# Tuning an antibody against a Xanthomonas transcriptional regulator

The target is a transcriptional regulator from Xanthomonas, possibly a single domain of it. The site is a mostly helical surface that mixes nonpolar and charged side chains. The binder is an antibody Fv, with heavy and light chains each numbered sequentially. All structures and binding outcomes here are computed, and none comes from an experiment.

Target sequence: MAPLTAVACPDTRAAGRMHRQAPRVRAVARAMQYIDTHLYEPVSVAHLAQAACMSRFHFARVFRDAVGTSPMEYLRLRRLERAQAMLREGGHTISQIATDLCFFDQSHFVRSFRNATGCTPARFAAQMAMEPCGAAHMPSSQRRGGESVSLSMEQPA

Starting design: VH: EVQLVQSGAEVKKPGASVKVSCKASGYLTNPRVMHWVRQAPGQGLEWIGYILPVLEEITYRRKFQGRVTMTADTSTSTVYMELSSLRSEDTAVYYCARSQTMFNPLDPFAYWGQGTLVTVSS VL: DVQVTQSPSSLSASVGDRVTITCRSSQSLLNSKGIKYLSWYLHKPGKAPQLLIYEAKRRNSGVPDRFSGSGSGTDFTLTISSLQPEDFATYYCQQTYELPLTFGQGTKVEIK

At the start, the heavy loops reach target Met32, the stretch from Ala66 to Thr69, and the helix carrying Tyr74, Arg78 and Glu81. Light CDR-L2 faces target Arg88. Each variant is built on, and compared with, the current lead.

## 1. Light position 31

Q: What does changing light asparagine 31 to arginine do?

A: It is predicted to diminish binding sharply. In CDR-L1, Asn31 only grazes target Gly145, yet with arginine the antibody cannot be placed reliably. So faint a contact does not explain the drop.

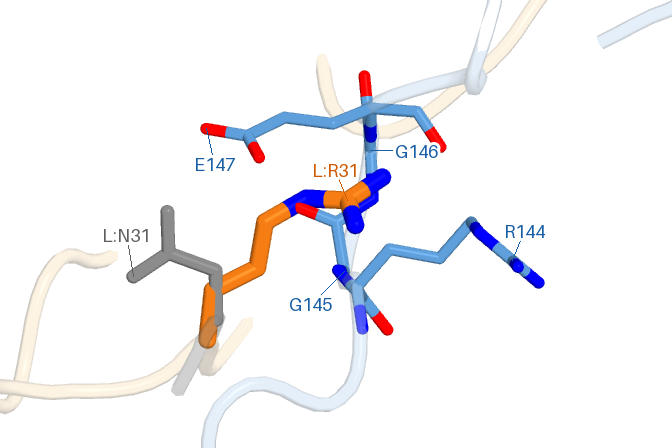
Light asparagine 31 (gray) to arginine (orange), overlaid on the earlier pose, with target Arg144, Gly145, Gly146 and Glu147 in blue. Here and below, any dashes link polar atoms that lie close in one sampled model; some don't hold up in repeat predictions, and the text doesn't count them.

## 2. Heavy position 31

Q: How does heavy proline 31 to alanine fare?

A: It scores below the current lead. Pro31 lightly touches target Met32, Val67 and Tyr74, while the alanine variant's placement is uncertain. Proline restricts the backbone, so it may help shape CDR-H1.

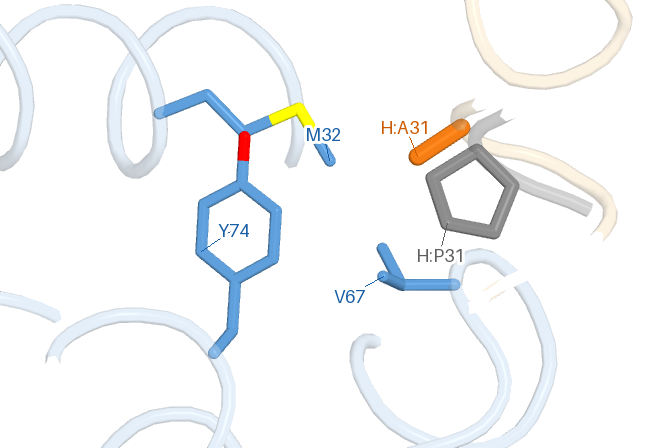
Heavy proline 31 to alanine, with target Met32, Val67 and Tyr74.

## 3. Light positions 37 and 58

Q: What about light tyrosine 37 to lysine together with light arginine 58 to tryptophan?

A: The pair is predicted to boost binding, and both changes are kept. In CDR-L2, Arg58 sits against target Arg88, positive beside positive. Tryptophan removes that pairing and lies against target Arg88 and Met128. In CDR-L1, Tyr37 brushes target Gly145, whereas lysine has no lasting contact.

As the antibody shifts, heavy Pro31 settles against target Tyr74 and heavy Met102 loses its packing with target Glu81. Relieved repulsion is a plausible cause of the gain, but neither change is tested alone.

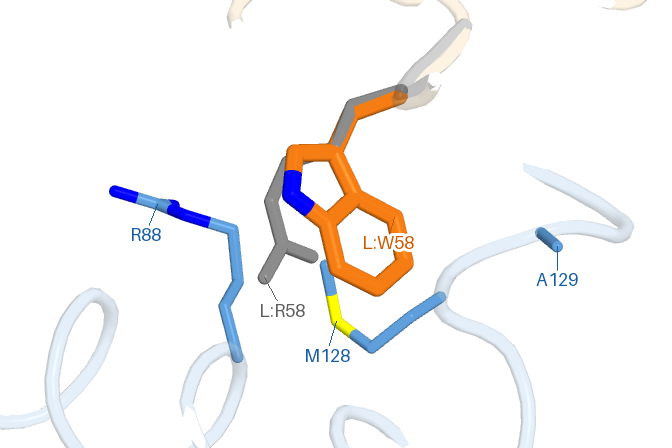
Light arginine 58 to tryptophan, with the old binder overlaid on the new pose beside target Arg88, Met128 and Ala129.

## 4. Heavy position 27

Q: What follows from heavy tyrosine 27 to leucine?

A: The predicted effect is negative. Tyr27 in CDR-H1 hydrogen-bonds to target Thr69 and rests on Leu77. Leucine, in a different pose, merely skims target Gly68. Its side chain cannot form hydrogen bonds, which probably contributes.

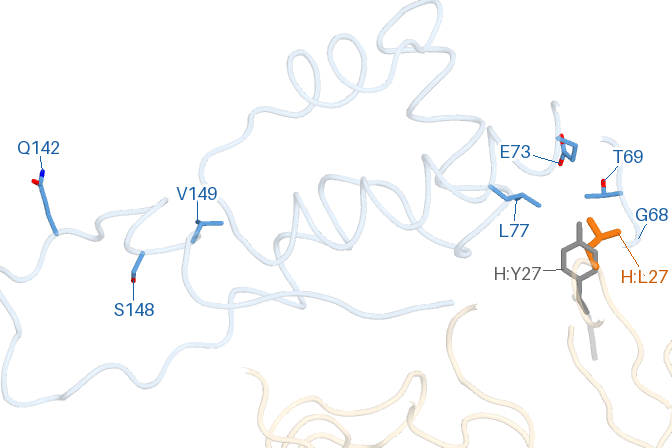
Heavy tyrosine 27 to leucine, with target residues including Gly68, Thr69, Glu73 and Leu77.

## 5. Light position 55

Q: How does light glutamate 55 to aspartate compare?

A: It scores about level and is not kept. Glu55 in CDR-L2 forms a salt bridge with target Arg88, while the shorter aspartate has no steady partner in a shifted pose. The bridge appears dispensable.

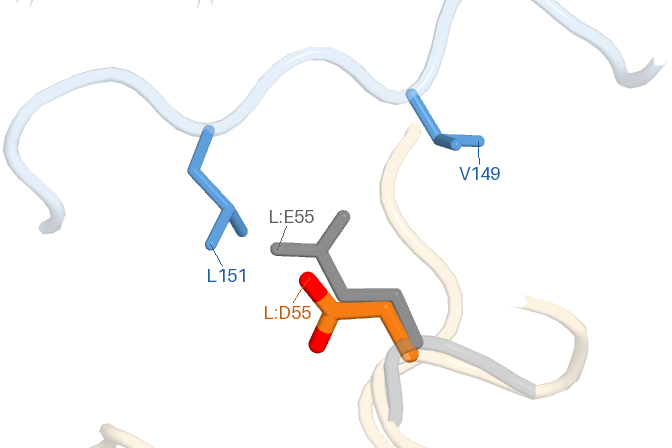
Light glutamate 55 to aspartate, with the old binder overlaid on the new pose near target Val149 and Leu151.

## 6. Heavy position 103

Q: What happens with heavy phenylalanine 103 to threonine?

A: It comes out far ahead in the prediction and becomes the current lead. Phe103 in CDR-H3 leans on target Met32, whereas threonine just brushes Tyr74 and Arg78. The pose adjusts, bringing heavy Val54 against target Val67 and heavy Met102 back against Glu81. Removing the rigid ring may let the neighboring loops seat better.

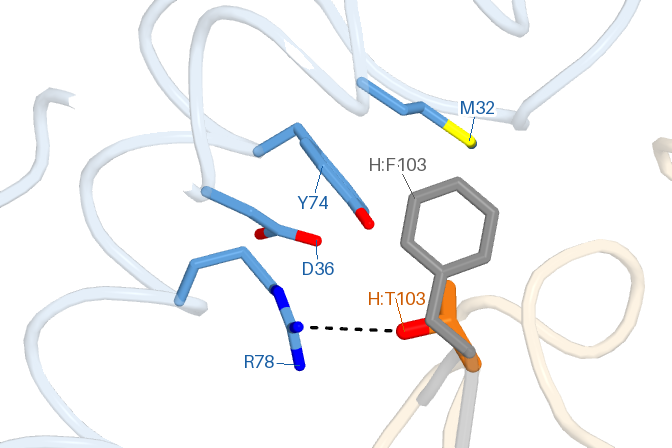
Heavy phenylalanine 103 to threonine, with target Met32, Asp36, Tyr74 and Arg78.

## 7. Heavy positions 33 and 101

Q: What do heavy valine 33 to alanine and heavy threonine 101 to arginine do together?

A: They are predicted to be harmful. Position 33 in CDR-H1 has no stable target contact either way, and position 101 in CDR-H3 stays against target Glu81. However, the pose moves, and packing is lost between heavy Pro31 and target Tyr74 and between heavy Met102 and target Glu81. Either change could be responsible.

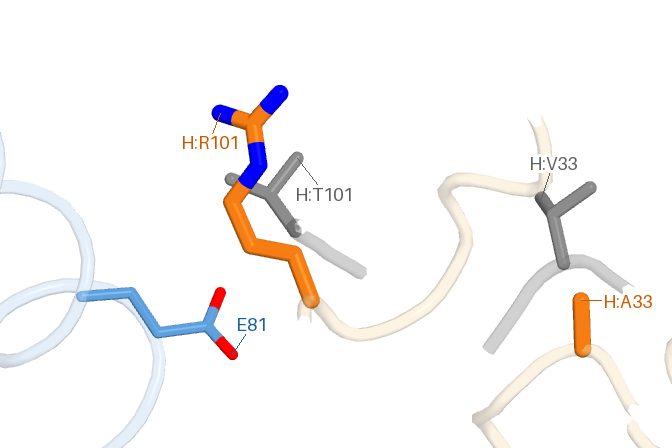
Heavy threonine 101 to arginine and valine 33 to alanine, with target Glu81.

## 8. Heavy position 55

Q: Where does heavy leucine 55 to asparagine land?

A: It scores far below the current lead. Leu55 in CDR-H2 covers target Ala29, and the asparagine variant has no dependable pose. A polar amide is probably a poor match for this nonpolar helix surface.

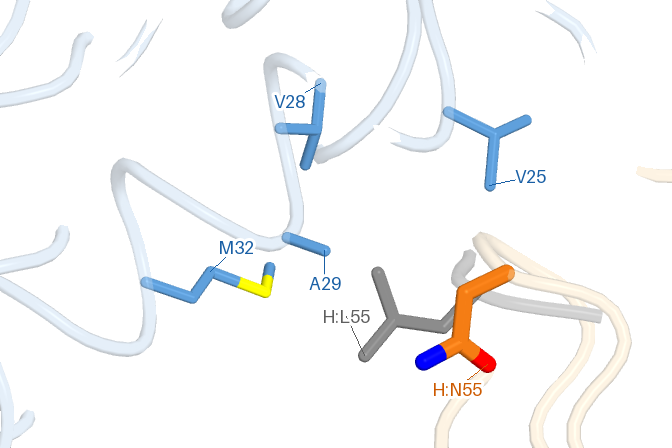
Heavy leucine 55 to asparagine, overlaid on the earlier pose, with target Val25, Val28, Ala29 and Met32.

## 9. Light position 36

Q: What is the effect of light lysine 36 to asparagine?

A: The predicted effect is neutral, and the lead stands. Although the pose shifts, neither residue at this CDR-L1 position consistently touches the target.

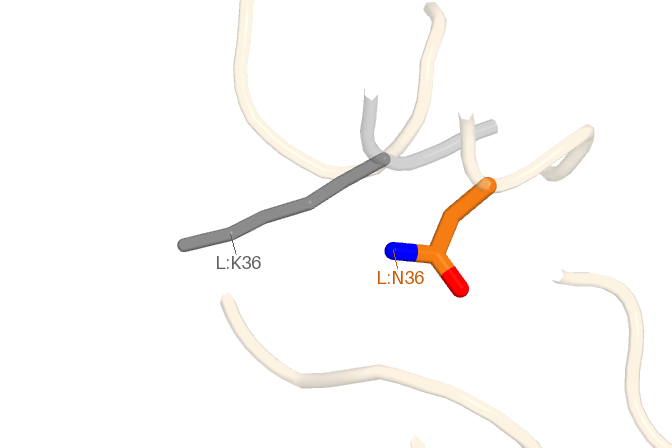
Light lysine 36 to asparagine, with no target residue near enough to draw.

## 10. Heavy position 28

Q: How does heavy leucine 28 to tyrosine perform?

A: It comes out far behind in the prediction. Leu28 in CDR-H1 fits against target Val67, Gly68 and Thr69. Tyrosine touches Thr69, Glu73, Leu77 and Leu151 and hydrogen-bonds to Glu73. Meanwhile, heavy Met102 loses its backbone hydrogen bond to target Arg78 and its packing with Arg78 and Glu81. The larger ring seems to gain local contacts at the expense of CDR-H3.

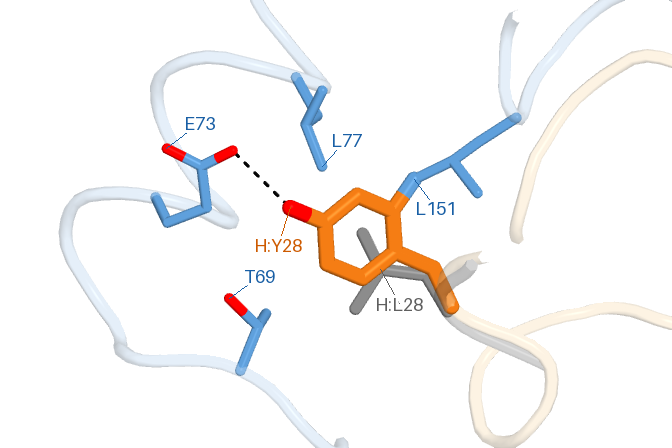
Heavy leucine 28 to tyrosine, with the old binder overlaid on the new pose beside target Thr69, Glu73, Leu77 and Leu151.

## 11. Heavy position 30

Q: What comes of heavy asparagine 30 to proline?

A: The predicted effect is strongly negative. Asn30 in CDR-H1 hydrogen-bonds to the backbone of target Ala66. Proline cannot donate that bond and only grazes Val67 and Gly68. Heavy Leu28 also loses its packing with target Gly68 and Thr69, as does heavy Pro31 with target Tyr74, suggesting that the whole loop is disturbed.

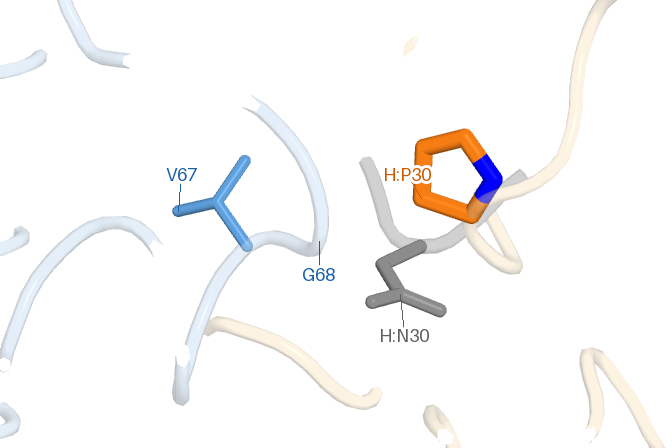
Heavy asparagine 30 to proline, with the old binder overlaid on the new pose beside target Val67 and Gly68.

## 12. Heavy position 32

Q: What about heavy arginine 32 to tyrosine?

A: This change is predicted to be helpful and is carried forward. Both CDR-H1 residues make only glancing contact with target Glu81. The pose shifts, but the contacts do not explain the gain.

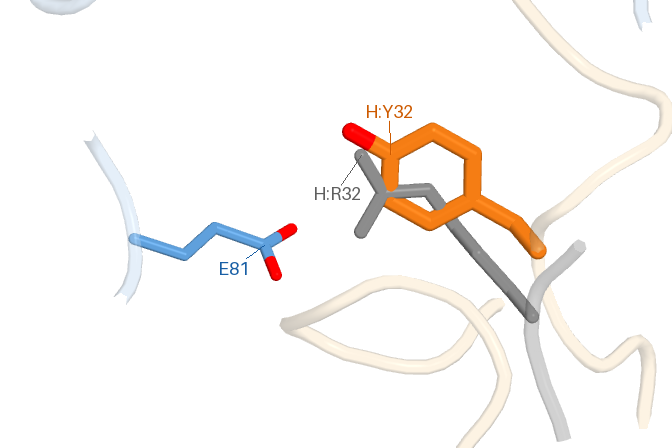
Heavy arginine 32 to tyrosine, with target Glu81.

## 13. Light positions 54 and 60

Q: How do light tyrosine 54 to phenylalanine and light asparagine 60 to aspartate fare together?

A: They are predicted to be harmless but bring no gain, so neither is kept. Framework Tyr54 rests on target Arg88 and hydrogen-bonds to it. Phenylalanine retains only the packing, and light Glu55 loses its salt bridge to the same arginine. Position 60 in CDR-L2 has no steady contact either way.

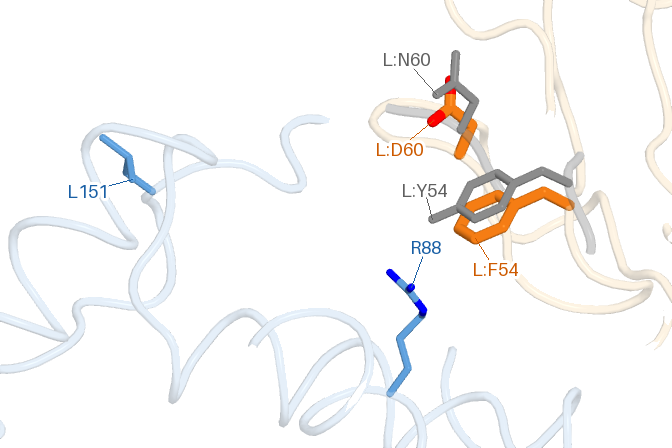
Light tyrosine 54 to phenylalanine and asparagine 60 to aspartate, with target Arg88 and Leu151.

## 14. Light position 54

Q: What does light tyrosine 54 to threonine do?

A: It scores about even with the current lead, which stays. In a shifted pose, threonine loses both the hydrogen bond and the packing with target Arg88. Neither seems essential.

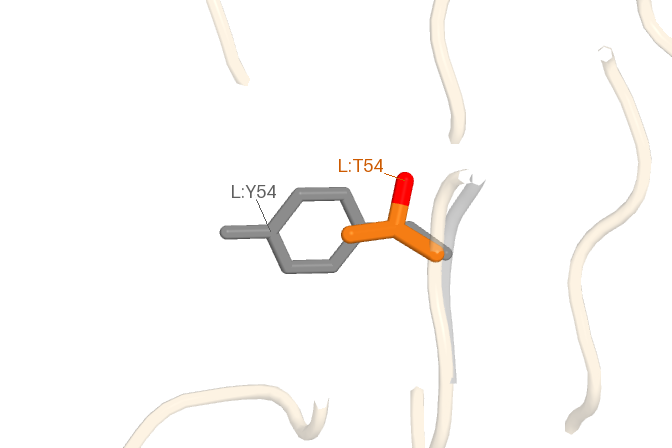
Light tyrosine 54 to threonine, with the old binder overlaid on the new pose and no target residue near enough to draw.

## 15. Heavy position 103

Q: How does heavy threonine 103 to arginine compare?

A: The two roughly tie in the prediction, and threonine remains. In the current lead, Thr103 hydrogen-bonds to target Arg78. Arginine instead touches target Met32, hydrogen-bonds to its backbone and forms a salt bridge with Asp36, while heavy Leu55 gains contact with target Val28. The new charge also lies near target Arg78, and repulsion may cancel these gains.

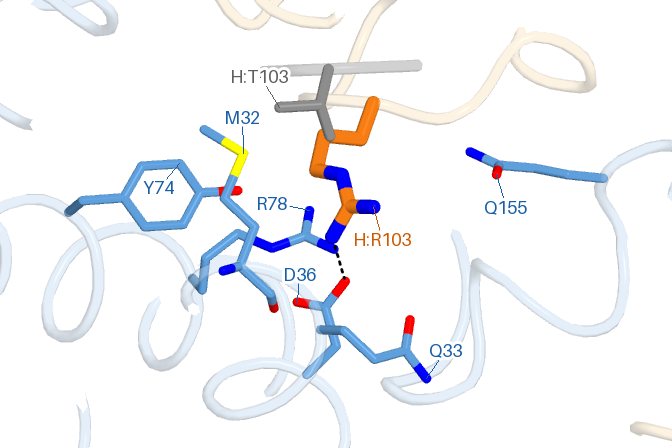
Heavy threonine 103 to arginine, with target residues including Met32, Asp36, Tyr74 and Arg78.

## 16. Light positions 60 and 61

Q: What happens with light asparagine 60 to methionine plus light serine 61 to lysine?

A: Predicted binding is essentially unchanged, and the pair is not kept. Neither original CDR-L2 residue holds a target contact. After a shift in pose, methionine still has none, and lysine only skims target Thr117 and Gly118.

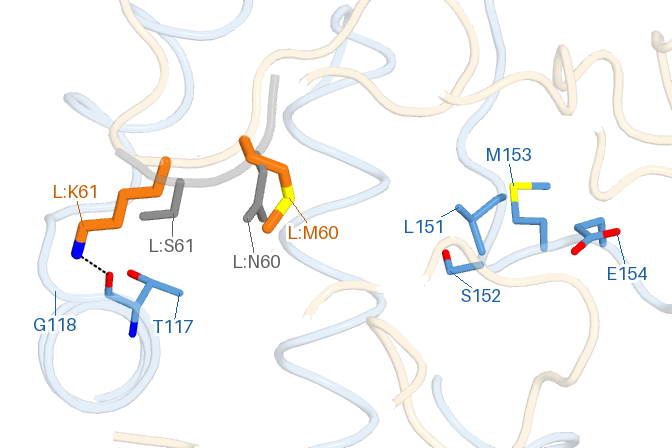
Light serine 61 to lysine and asparagine 60 to methionine, with target residues including Thr117 and Gly118.

## The best design

Variant 12 is the overall best and comes out far ahead of the start in the prediction. It carries light Lys37 and Trp58 with heavy Tyr32 and Thr103, and its interface is modelled with confidence.

Final design: VH: EVQLVQSGAEVKKPGASVKVSCKASGYLTNPYVMHWVRQAPGQGLEWIGYILPVLEEITYRRKFQGRVTMTADTSTSTVYMELSSLRSEDTAVYYCARSQTMTNPLDPFAYWGQGTLVTVSS VL: DVQVTQSPSSLSASVGDRVTITCRSSQSLLNSKGIKKLSWYLHKPGKAPQLLIYEAKWRNSGVPDRFSGSGSGTDFTLTISSLQPEDFATYYCQQTYELPLTFGQGTKVEIK

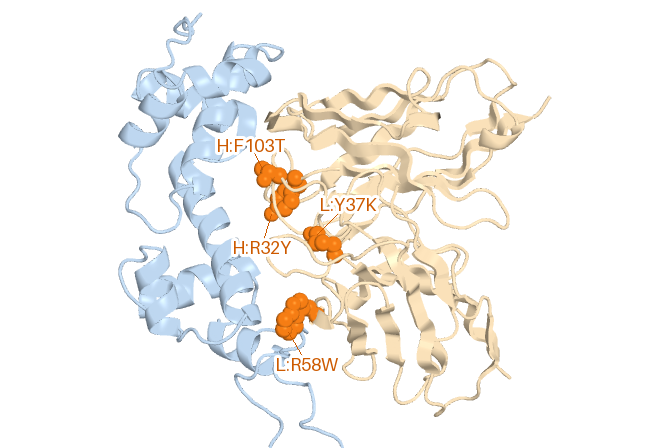
The final complex, with the target pale blue, the binder pale orange and side chains that differ from the start as orange spheres.

## What this target wants

The predictions favor an interface carried mainly by the heavy chain. Along target Ala66 to Tyr74, CDR-H1 does best with a hydrogen-bonding aromatic at 27, leucine rather than a larger ring at 28, a hydrogen-bond donor at 30 and proline at 31. Tyrosine is preferred to arginine at heavy 32, for unclear reasons. In CDR-H2, nonpolar Val54 and Leu55 cover the patch around target Met32.

In CDR-H3, Met102 lies along target Tyr74, Leu77 and Arg78, with backbone hydrogen bonds to Arg78 and Glu81, though it is never varied. At heavy 103, threonine outscores phenylalanine and arginine matches threonine, so polarity or the absence of a ring may matter more than size.

On the light chain, the predictions favor Trp58 against target Arg88 and Met128, tested only alongside light Lys37. Light positions 36, 54, 55, 60 and 61 tolerate the changes tried. The predictions argue most strongly against arginine at light 31, asparagine at heavy 55, tyrosine at heavy 28, proline at heavy 30 and phenylalanine at heavy 103.